The target is ScpB, a subunit of the SMC-Scp complex, from Betaproteobacteria.

Target sequence: MSLFLDELTHAKRVLEAVLMASHEALPLDEIVKVFDPPVPMETVRLLLADLGAEWKTRGSCELVQVAGGYRFQTRVEMQPFLDRLSPEKPPKYSRAVMETLAIIAYRQPATRGEIEAIRGVAVSTGILKALEDRSWVEVIGHKDTPGRPALYATTKQFLNDLSLRSLSELPPLAELDAHPALELPEVPQEPIYPEQGRLDHDAEPVLPGETPLPESADAQIFELGAAEAPPTEVPPSPPSPTVH

Starting binder sequence: ETLAEKIAKFLKESKEDPEDLLYDMLNDIMYRNRHHHHGHHHFAEFLGEDGDKAAAYLLAYAIKFILKKREEEQ

Structure prediction before any mutation:
């Protein structure tokens, strides 16, 4: 196929264009399909490595590999300039949503009841729906117990959004415990708030005999969440991603 | 200094509540990573080149806080 340096250089430019045009990370097996006649997968791997090395010196963007494949992304040094295009901060998910995500990430597969046992408060359907709507969590089966509750696990998109290639790259908790200097400060006990502008029963407020919690997940402090997938793309881009 | 140490130091030295800051940072990084804008809010310059992995460590600290609270309630 392309065995000449000129043909390899052209193939590298094709890869560059394809990856720049894509909204998503592209897996290697999808990337190789752009070539007709086909290019061996090992050759494409070498071209991607060489392309990545080229971009290490440019300062604006970088080529990375995540669980979903390869993608370009802006370098952190560009953020102040990008922020000028998007004066508003992206929407944020509620603390309850993100706590639930953390539990699933480290204890998957898990049922809602198992998640609740770890959180110490109920986990509303809205929290799990928020995580599913963002494509961070999915049902991978059902537990063989009465009620056949759904088993939740994280997705490939979750890994992409953490810039990880696999779950094995999550830090083991023992690593953080092995260094007492890494202990976070003790947090005073939180007040109990039954309805702090959310309905999902999962804020710090005591849930088990008490309040349902707030409504949609778009509150700035508690309910900025799931119903509002952060659709904007360009930080600081304000492309008003309108998706609800 | 490891990335885990940088993050813990940042959370300890902030004026904000460490858990609130942790979840704000995690939220921001995961949103920006999906949209290919590896920007970050004000702490990114603190992390330097290791910032790519910050979200995973923030998630690890989040579960540590959750488990610690469970133990203290026992």
């Amino acid at each position: 196929m392309s065995l000449f340096l000129d043909e390899l250089t052209h193939a590298k430019r094709v890869l560059e264009a394809v990856l720049m045009a894509s909204h998503e990370a592209l897996p290697l097996d999808e990337i190789v399909k752009v070539f007709d006649p086909p290019v061996p997968m090992e050759t494409v791997r070498l071209l991607l490595a060489d392309l990545g090395a080229e971009w290490k010196t440019r300062g604006s963007c970088e080529l990375v590999q995540v669980a979903g494949g390869y993608r370009f992304q802006t370098r952190v040094e560009m953020q102040p300039f990008l922020d000028r295009l998007s004066p508003e901060k992206p929407p944020k998910y509620s603390r309850a949503v993100m706590e639930t995500l953390a539990i699933i990430a480290y204890r998957q597969p898990a049922t809602r009841g198992e998640i609740e046992a770890i959180r110490g408060v109920a986990v509303s359907t809205g929290i799990l729906k928020a995580l599913e709507d963002r494509s961070w969590v999915e049902v991978i089966g059902h537990k063989d117990t009465p009620g056949r509750p759904a088993l939740y696990a994280t997705t490939k998109q979750f890994l992409n959004d953490l810039s990880l290639r696999s779950l094995s790259e999550l830090p083991p908790l023992a690593e953080l415990d092995a260094h007492p200097a890494l202990e976070l400060p003790e947090v005073p006990q939180e007040p109990i708030y039954p309805e702090q502008g959310r309905l999902d029963h999962d804020a710090e407020p005591v849930l088990p005999g008490e309040t349902p919690l707030p409504e949609s997940a778009d509150a700035q402090i508690f309910e900025l969440g799931a119903a509002e997938a952060p659709p904007t793309e360009v930080p600081p881009s304000p492309p008003s991603p309108t998706v609800h | 200094e490891t990335l885990a140490e940088k993050i813990a130091k940042f959370l300890k030295e902030s004026k904000e509540d460490p858990e609130d800051l942790l979840y704000d940072m995690l939220n921001d990084i995961m949103y920006r990573n999906r949209h290919h804008h590896h920007g970050h809010h004000h702490f990114a310059e603190f992390l330097g080149e290791d910032g790519d992995k910050a979200a995973a460590y923030l998630l690890a600290y989040a579960i540590k806080f959750i488990l610690k609270k469970r133990e203290e309630e026992q």

Every structure and every change in binding here is a computational prediction, and none has been measured.

## Trial 1: K69E

We begin with the starting binder as our reference. Its Lys69, in helix 4, sits near the target's Arg95, positive charge beside positive charge. Reversing that charge with K69E is predicted to leave binding about as it is.

The like-charge pairing disappears, but Glu69 finds no lasting partner, which suggests that the original repulsion costs little. We keep Lys69.

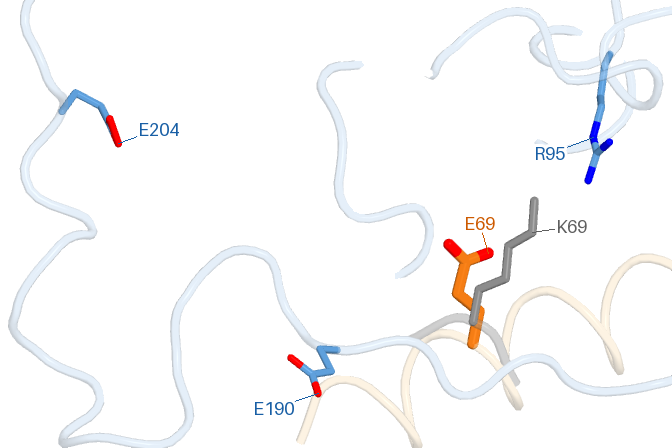
K69E near the target's Arg95, Glu190 and Glu204, with the old side chain in gray, the new one in orange and target residues in blue. Each close-up shows one of several predicted models, with close polar atoms joined by dashes; the text counts only contacts that most of the models share.

## Trial 2: I63F, F65L, K68Q

In the binder's helix 4, Ile63 rests against the target's Ile103, Tyr106 and Leu173, Phe65 against Leu184, and Lys68 only brushes Glu183, Leu184 and Glu186. It seems from the model that this variant binds more strongly than the reference.

Phe63 keeps the isoleucine's partners and also reaches the target's Ala102 and Arg107. Leu65 meets Leu182, Gln68 makes no steady contact, and the binder's helix 1 gains contacts with the target's His179 and Pro180. The ring plausibly fills its largely hydrophobic site better, though we cannot divide the credit. All three substitutions enter the reference.

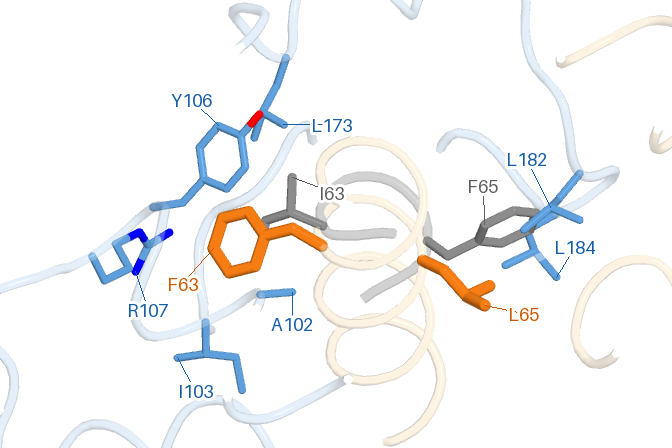
I63F and F65L among the target's Ala102, Ile103, Tyr106, Arg107, Leu173, Leu182 and Leu184.

## Trial 3: A55K

The binder's Ala55, also in helix 4, lies against the target's Leu162. Per the model, A55K probably impairs recognition.

Lys55 retains that contact and hydrogen-bonds to the backbone of the target's Asp161. However, the binder shifts, and its Arg34 loses contacts with Arg134, Gln157 and Asp161. The long, charged lysine may intrude on a region that the arginine already serves well. Ala55 stays.

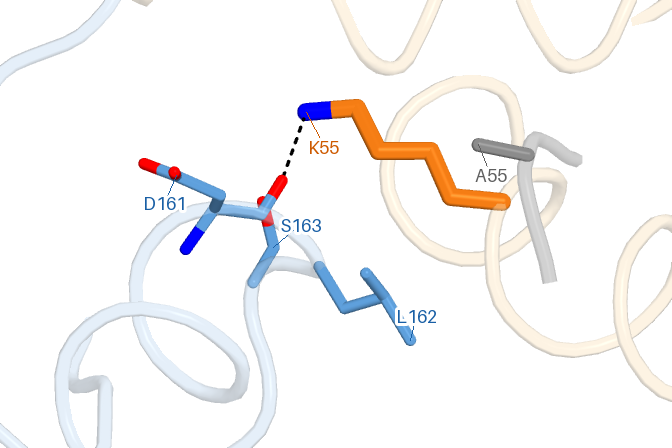
A55K beside the target's Asp161, Leu162 and Ser163.

## Trial 4: L59A

One helical turn along, the binder's Leu59 nestles among the target's Leu101, Ala102 and Phe158. L59A is expected to weaken the complex greatly.

Ala59 only skims the target's Ala102 and Tyr106, and the binder settles differently. The likely reason is that a methyl group cannot fill the hydrophobic space a leucine occupies. We retain Leu59.

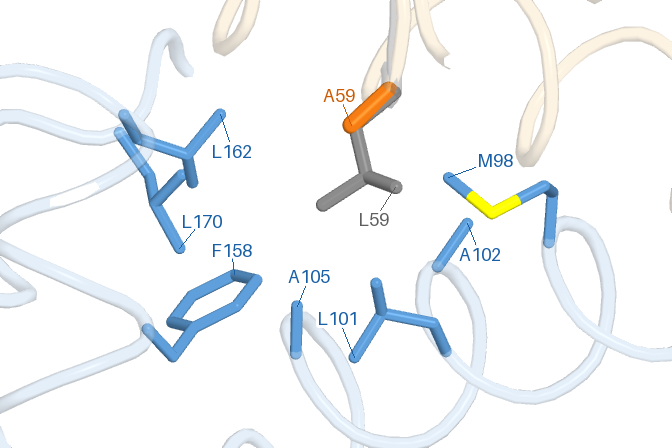
L59A with the target's Met98, Leu101, Ala102, Phe158 and Leu162.

## Trial 5: P18V, I66V, Q68K

The binder's Pro18, in helix 2, touches the target's Leu182. In helix 4, Ile66 meets Glu99, Ile103 and Ile118, while Gln68 has no regular partner. Together, these substitutions weaken predicted binding.

Val18 makes only glancing contact, Val66 keeps the same neighbors with a smaller side chain, and Lys68 hydrogen-bonds to the backbone of the target's Leu182. The binder also moves. Looser nonpolar packing may outweigh the new bond, but no single cause is isolated. The reference stands.

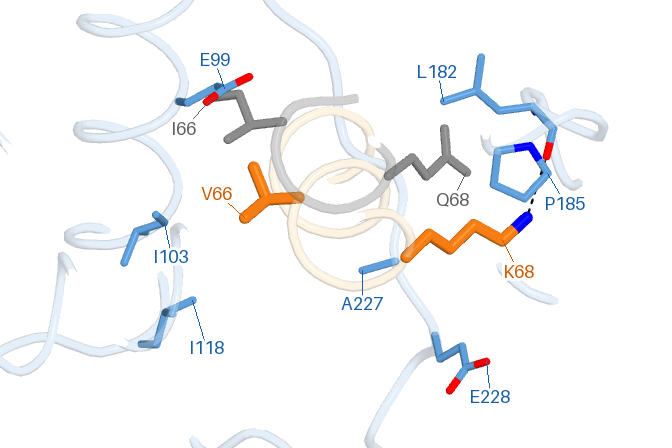
I66V and Q68K with the target's Glu99, Ile103, Ile118, Leu182 and Pro185.

## Trial 6: Y57A

The binder's Tyr57, in helix 4, lies across the target's Pro171, Glu175 and Leu176 and hydrogen-bonds to Glu175. In the prediction, the Y57A variant binds far less strongly than the reference.

Ala57 scarcely reaches Pro171. The binder shifts, and its helix 1 loses contacts with the target's His179, Pro180 and Ala181. Tyrosine offers both a broad ring and a hydroxyl, and together they probably anchor this side of the interface. Tyr57 remains.

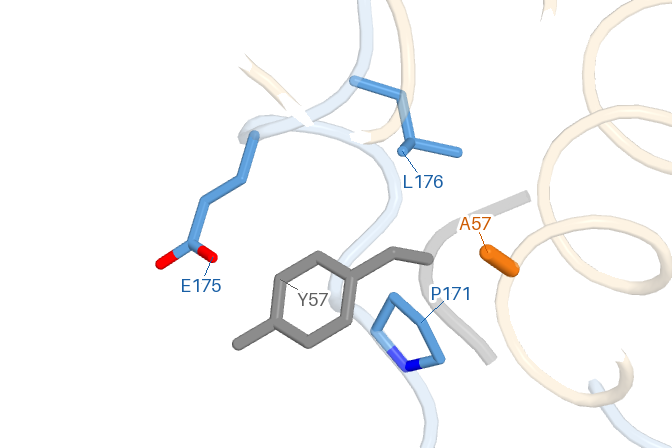
Y57A facing the target's Pro171, Glu175 and Leu176.

## Trial 7: E71N

Near the end of helix 4, the binder's Glu71 grazes the target's Gln189, Glu190, Pro191 and Tyr193. According to the model, E71N probably leaves recognition intact.

Asn71 forms no persistent contact. With so little to lose at this peripheral position, the charge appears to matter little. We stay with Glu71.

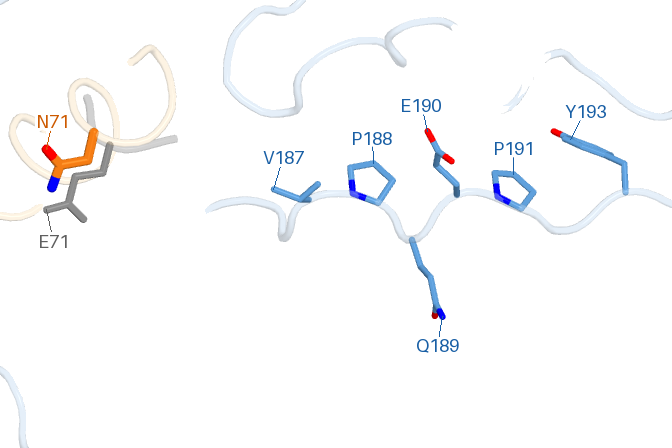
E71N near the target's stretch from Val187 to Tyr193.

## Trial 8: H41T

The binder's His41, in helix 3, makes only light contact with the target's Gln79. H41T is expected to leave the strength of the complex essentially unchanged.

Thr41 has no steady partner. As the binder repositions, its His36 and Asp52 lose hydrogen bonds while its Asn27 gains contact with the target's Tyr93. The histidine seems dispensable in this reference, but the substitution brings no advantage and is set aside.

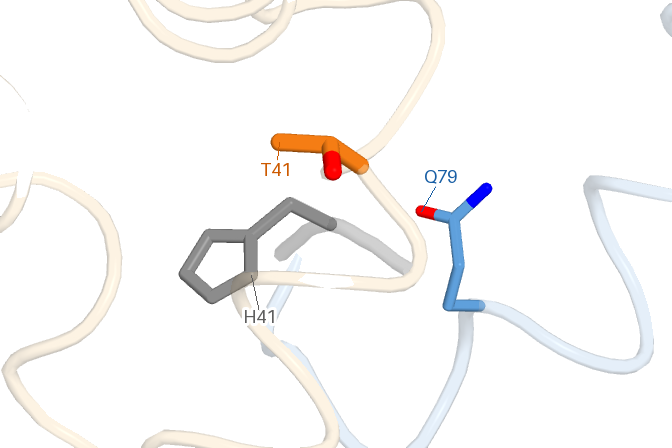
H41T near the target's Gln79.

## Trial 9: F63L, K64L, R70E

Back in helix 4, the binder's Phe63 occupies the site around the target's Ile103 and Tyr106. Lys64 touches Leu173 and Leu176 and forms a salt bridge with Asp177. Arg70 lies against Ile118 and Gly120 and hydrogen-bonds to the backbone of Ala117 and Ile118. This combination weakens computed binding.

In the altered pose, Leu63 no longer reaches the target's Ala102 or Arg107. Leu64 keeps the nonpolar contacts without the salt bridge, and Glu70, whose carboxylate cannot donate hydrogen bonds to backbone carbonyls, lies only loosely nearby. Any of these losses could contribute. None of the substitutions is kept.

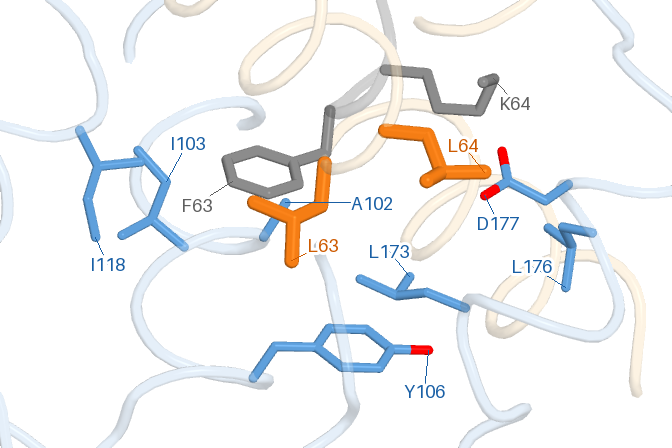
F63L and K64L with the target's Ala102, Ile103, Tyr106, Leu173, Leu176 and Asp177.

## Trial 10: H36G, F63Y, Q68K

The binder's loop residue His36 makes a backbone-to-backbone hydrogen bond with the target's Thr74. Phe63 sits in the site we just saw, and Gln68 has no lasting contact. It seems that this variant's predicted binding is about as strong as the reference's.

Gly36 preserves the backbone bond, which needs no side chain. Tyr63 keeps the ring's contacts and adds a hydrogen bond to the target's Arg107, while Lys68 brushes Leu182 and Glu183. Either aromatic ring appears to suit position 63, at least in this combination. The reference is unchanged.

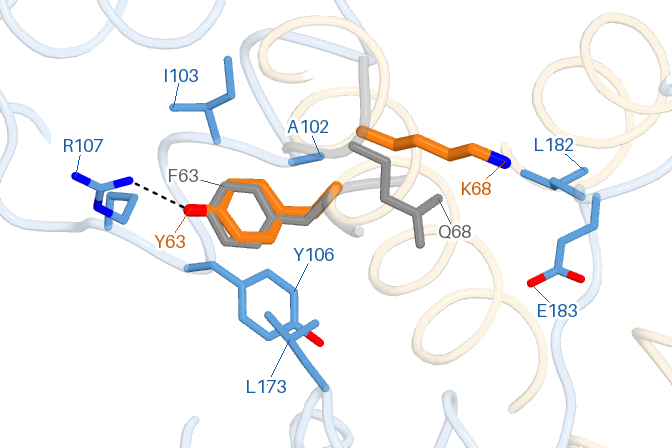
F63Y and Q68K with the target's Ile103, Tyr106, Arg107, Leu173, Leu182 and Glu183.

## Trial 11: R34I, Y61R, L67Q

The binder's Arg34, in helix 2, forms a salt bridge with the target's Asp161, touches Gln157 and hydrogen-bonds to the backbone of Arg134, despite their like charges. In helix 4, Tyr61 contacts Leu176, Ala181 and the His179 backbone, and Leu67 grazes Arg107, Ile118 and Leu173. Per the model, these substitutions probably impair recognition.

Arg61 preserves the tyrosine's contacts, and Gln67 remains marginal. Ile34 touches the target's Trp136 and Asp161 but makes no polar bonds, and the binder's Met30 slips away from Leu101 and Phe158. Losing Arg34 is a likely contributor, though it is not tested alone. We discard the set.

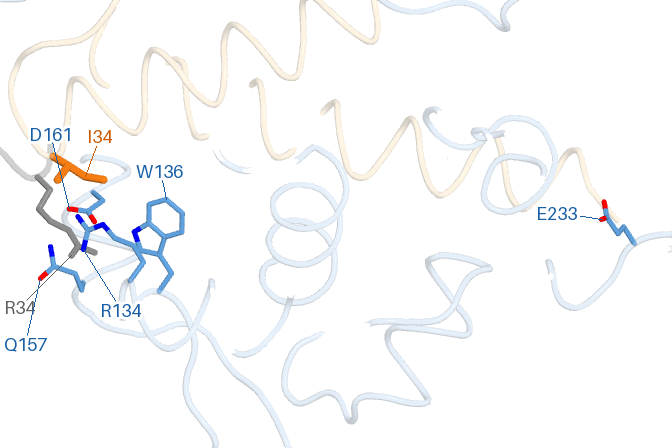
R34I with the target's Arg134, Trp136, Gln157 and Asp161.

## Trial 12: Y31H, H40S, A56P

The binder's Tyr31, in helix 2, touches the target's Pro90. Its loop residue His40 touches Gln79, and Ala56, in helix 4, touches Leu164 and Pro171. The complex is expected to be about as strong with these substitutions as without them.

His31 adds contact with the target's Tyr93 and a hydrogen bond to the Pro91 backbone. Ser40 meets Val76, and Pro56 keeps the alanine's partners. The binder's Met30 trades Phe158 and Leu162 for Tyr93 and Met98, so gains and losses may cancel. Nothing is carried forward.

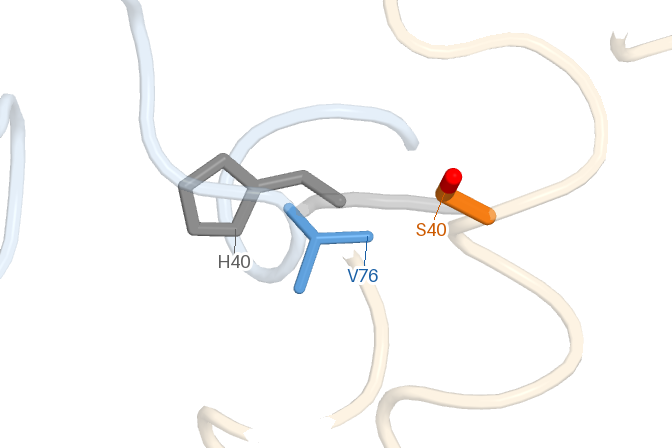
H40S near the target's Val76, with the old binder laid onto the new pose.

## Trial 13: H37Q

In the loop after helix 2, the binder's His37 only skims the target's Thr74, Gln79 and Leu82. H37Q strengthens predicted binding.

Gln37 hydrogen-bonds to the target's Gln79 and rests against Leu82. The pose adjusts, and the binder's Asn33, His36 and His38 gain hydrogen bonds to Ser163 and the backbones of Phe72 and Thr74, respectively, although its Glu49 loses a salt bridge with Arg75. A flexible amide probably reaches its partner more easily than the ring does, helping to seat the whole loop. H37Q joins the reference.

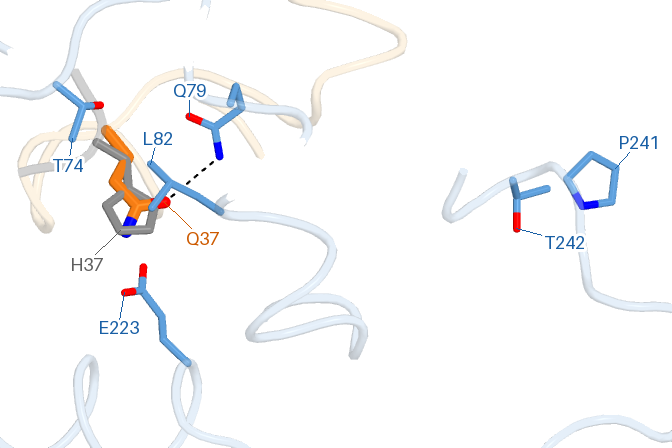
H37Q with the target's Thr74, Gln79 and Leu82.

## Trial 14: K12V, H36A, D52K

The binder's Lys12, in helix 1, touches the target's Ala181 and hydrogen-bonds to the Pro180 backbone. His36 now lies against Arg71 and Gln73 and bonds to Phe72 and Thr74. Asp52, in helix 4, hydrogen-bonds to Gln73 near the like-charged Glu62. The model suggests that this variant binds less strongly than the reference.

Lys52 does form a salt bridge with the target's Glu62, but the bond to Gln73 goes. Val12 loses the Pro180 bond, and Ala36 loses the Phe72 bond. These losses may outweigh the improved charge pairing. Glycine was tolerated at position 36, but before H37Q reseated the loop. The reference holds.

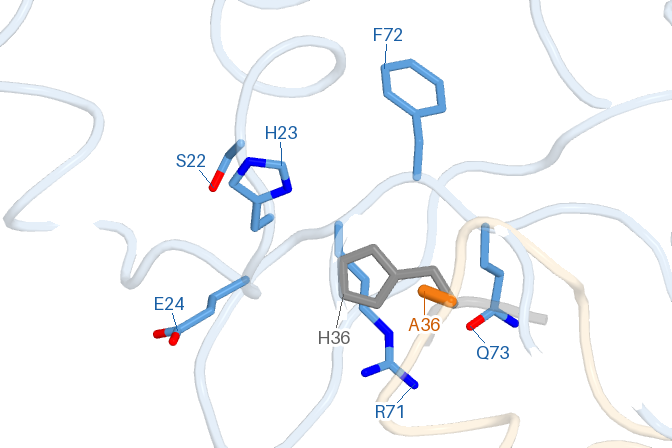
H36A with the target's Arg71, Phe72 and Gln73.

## Trial 15: H35W, H36Q, D52S

The binder's His35, at the end of helix 2, has no steady partner. His36 engages the target's strand from Arg71 to Thr74, and Asp52 bonds to Gln73. Per the model, this set probably impairs recognition severely.

Trp35 finds the target's Pro230 and Pro231, but Gln36 loses the strand and Ser52 makes only faint contacts. The binder's Arg32 also loses its salt bridge with Asp83, and its Asn33 loses bonds to Arg71 and Ser163. The loop appears to be dislodged, though we cannot say by which substitution. All are dropped.

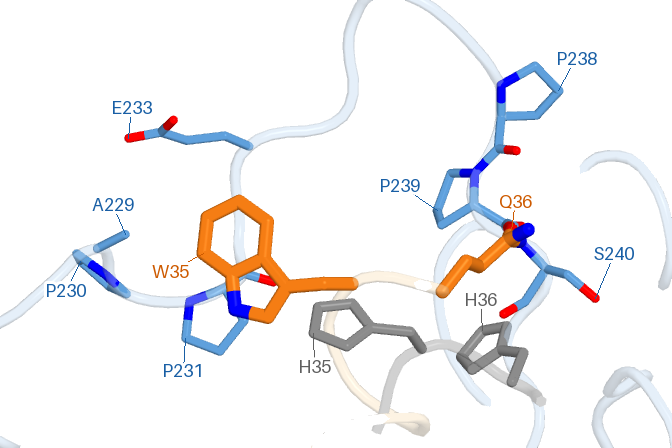
H36Q and H35W with the target's Ala229, Pro230, Pro231 and Glu233, the old binder laid onto the new pose.

## Trial 16: D24N, R34K, G48A

In helix 2, the binder's Asp24 forms a salt bridge with the target's Lys92, and Arg34 engages Arg134, Gln157 and Asp161. Gly48, in a loop, grazes Val76. These substitutions are expected to weaken the complex.

Asn24 reduces the salt bridge to a hydrogen bond, Ala48 touches the target's Glu77, and Lys34 merely brushes Arg134. Lysine keeps the charge but lacks arginine's broad hydrogen-bonding group. That may matter here, although both replacements of Arg34 come with other changes. We keep the reference.

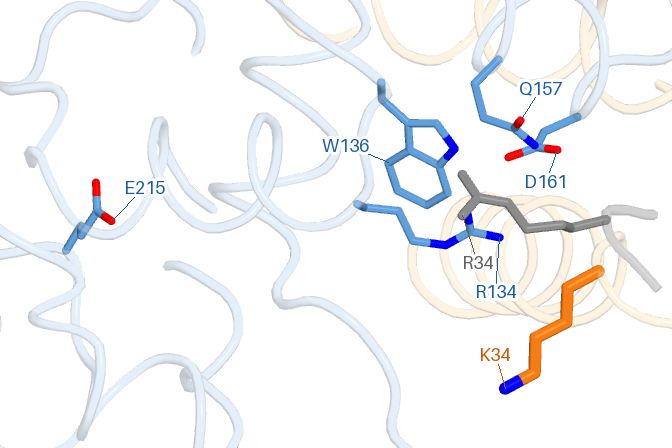
R34K with the target's Arg134, Trp136, Gln157 and Asp161.

## Trial 17: A4Q, H38I, R70L

The binder's Ala4, in helix 1, touches the target's His179. Its loop residue His38 lies along Arg75 and Val76 and hydrogen-bonds with Thr74, Val76 and Gln79. Arg70 contacts Ile118 and Gly120, bonding to the Ile118 backbone. Together, the substitutions greatly weaken predicted binding.

Gln4 no longer meets His179, Ile38 touches only Gln73, and Leu70 keeps Ile118 without the hydrogen bond. The binder shifts, and its Asn33, His36 and Gln37 lose hydrogen bonds too. Nonpolar side chains seem poorly suited to positions 38 and 70, though their effects are not separated. The set is rejected.

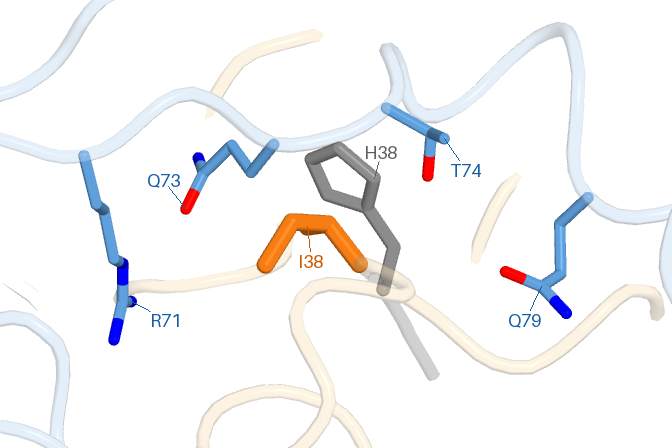
H38I with the target's Arg71, Gln73, Thr74 and Gln79, the old binder laid onto the new pose.

## What the predictions favor

The best design overall comes from trial 13 and carries H37Q, I63F, F65L and K68Q. Its interface is predicted with confidence, and it is expected to bind more strongly than the starting binder.

Final binder sequence: ETLAEKIAKFLKESKEDPEDLLYDMLNDIMYRNRHHQHGHHHFAEFLGEDGDKAAAYLLAYAFKLILQKREEEQ

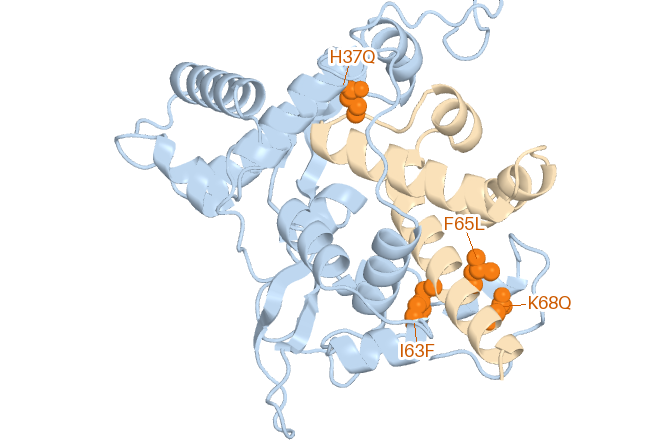
The whole final complex, with the target in pale blue, the binder in pale orange and side chains that differ from the start as orange spheres.

The predictions favor substantial hydrophobic side chains on the binder's helix 4. The clearest cases are Leu59, against the target's Ala102 and Phe158, and Tyr57, against Pro171, Glu175 and Leu176. An aromatic ring at binder position 63 appears to suit the site around Ile103 and Tyr106, although that evidence comes from combined substitutions.

Around this core, the model favors well-placed polar groups, most directly the binder's Gln37 facing the target's Gln79. Grouped substitutions also support keeping the binder's His36 and His38 along the target's Arg71 to Val76, Arg34 at Asp161, and Arg70 at the Ile118 backbone. Binder positions 69 and 71 tolerate the changes tried, as does position 41 before the loop is reseated.

The predictions argue against trimming the binder's Tyr57 or Leu59 to alanine, putting lysine in place of its small Ala55, or gaining an isolated contact at the expense of the loop's hydrogen-bond network.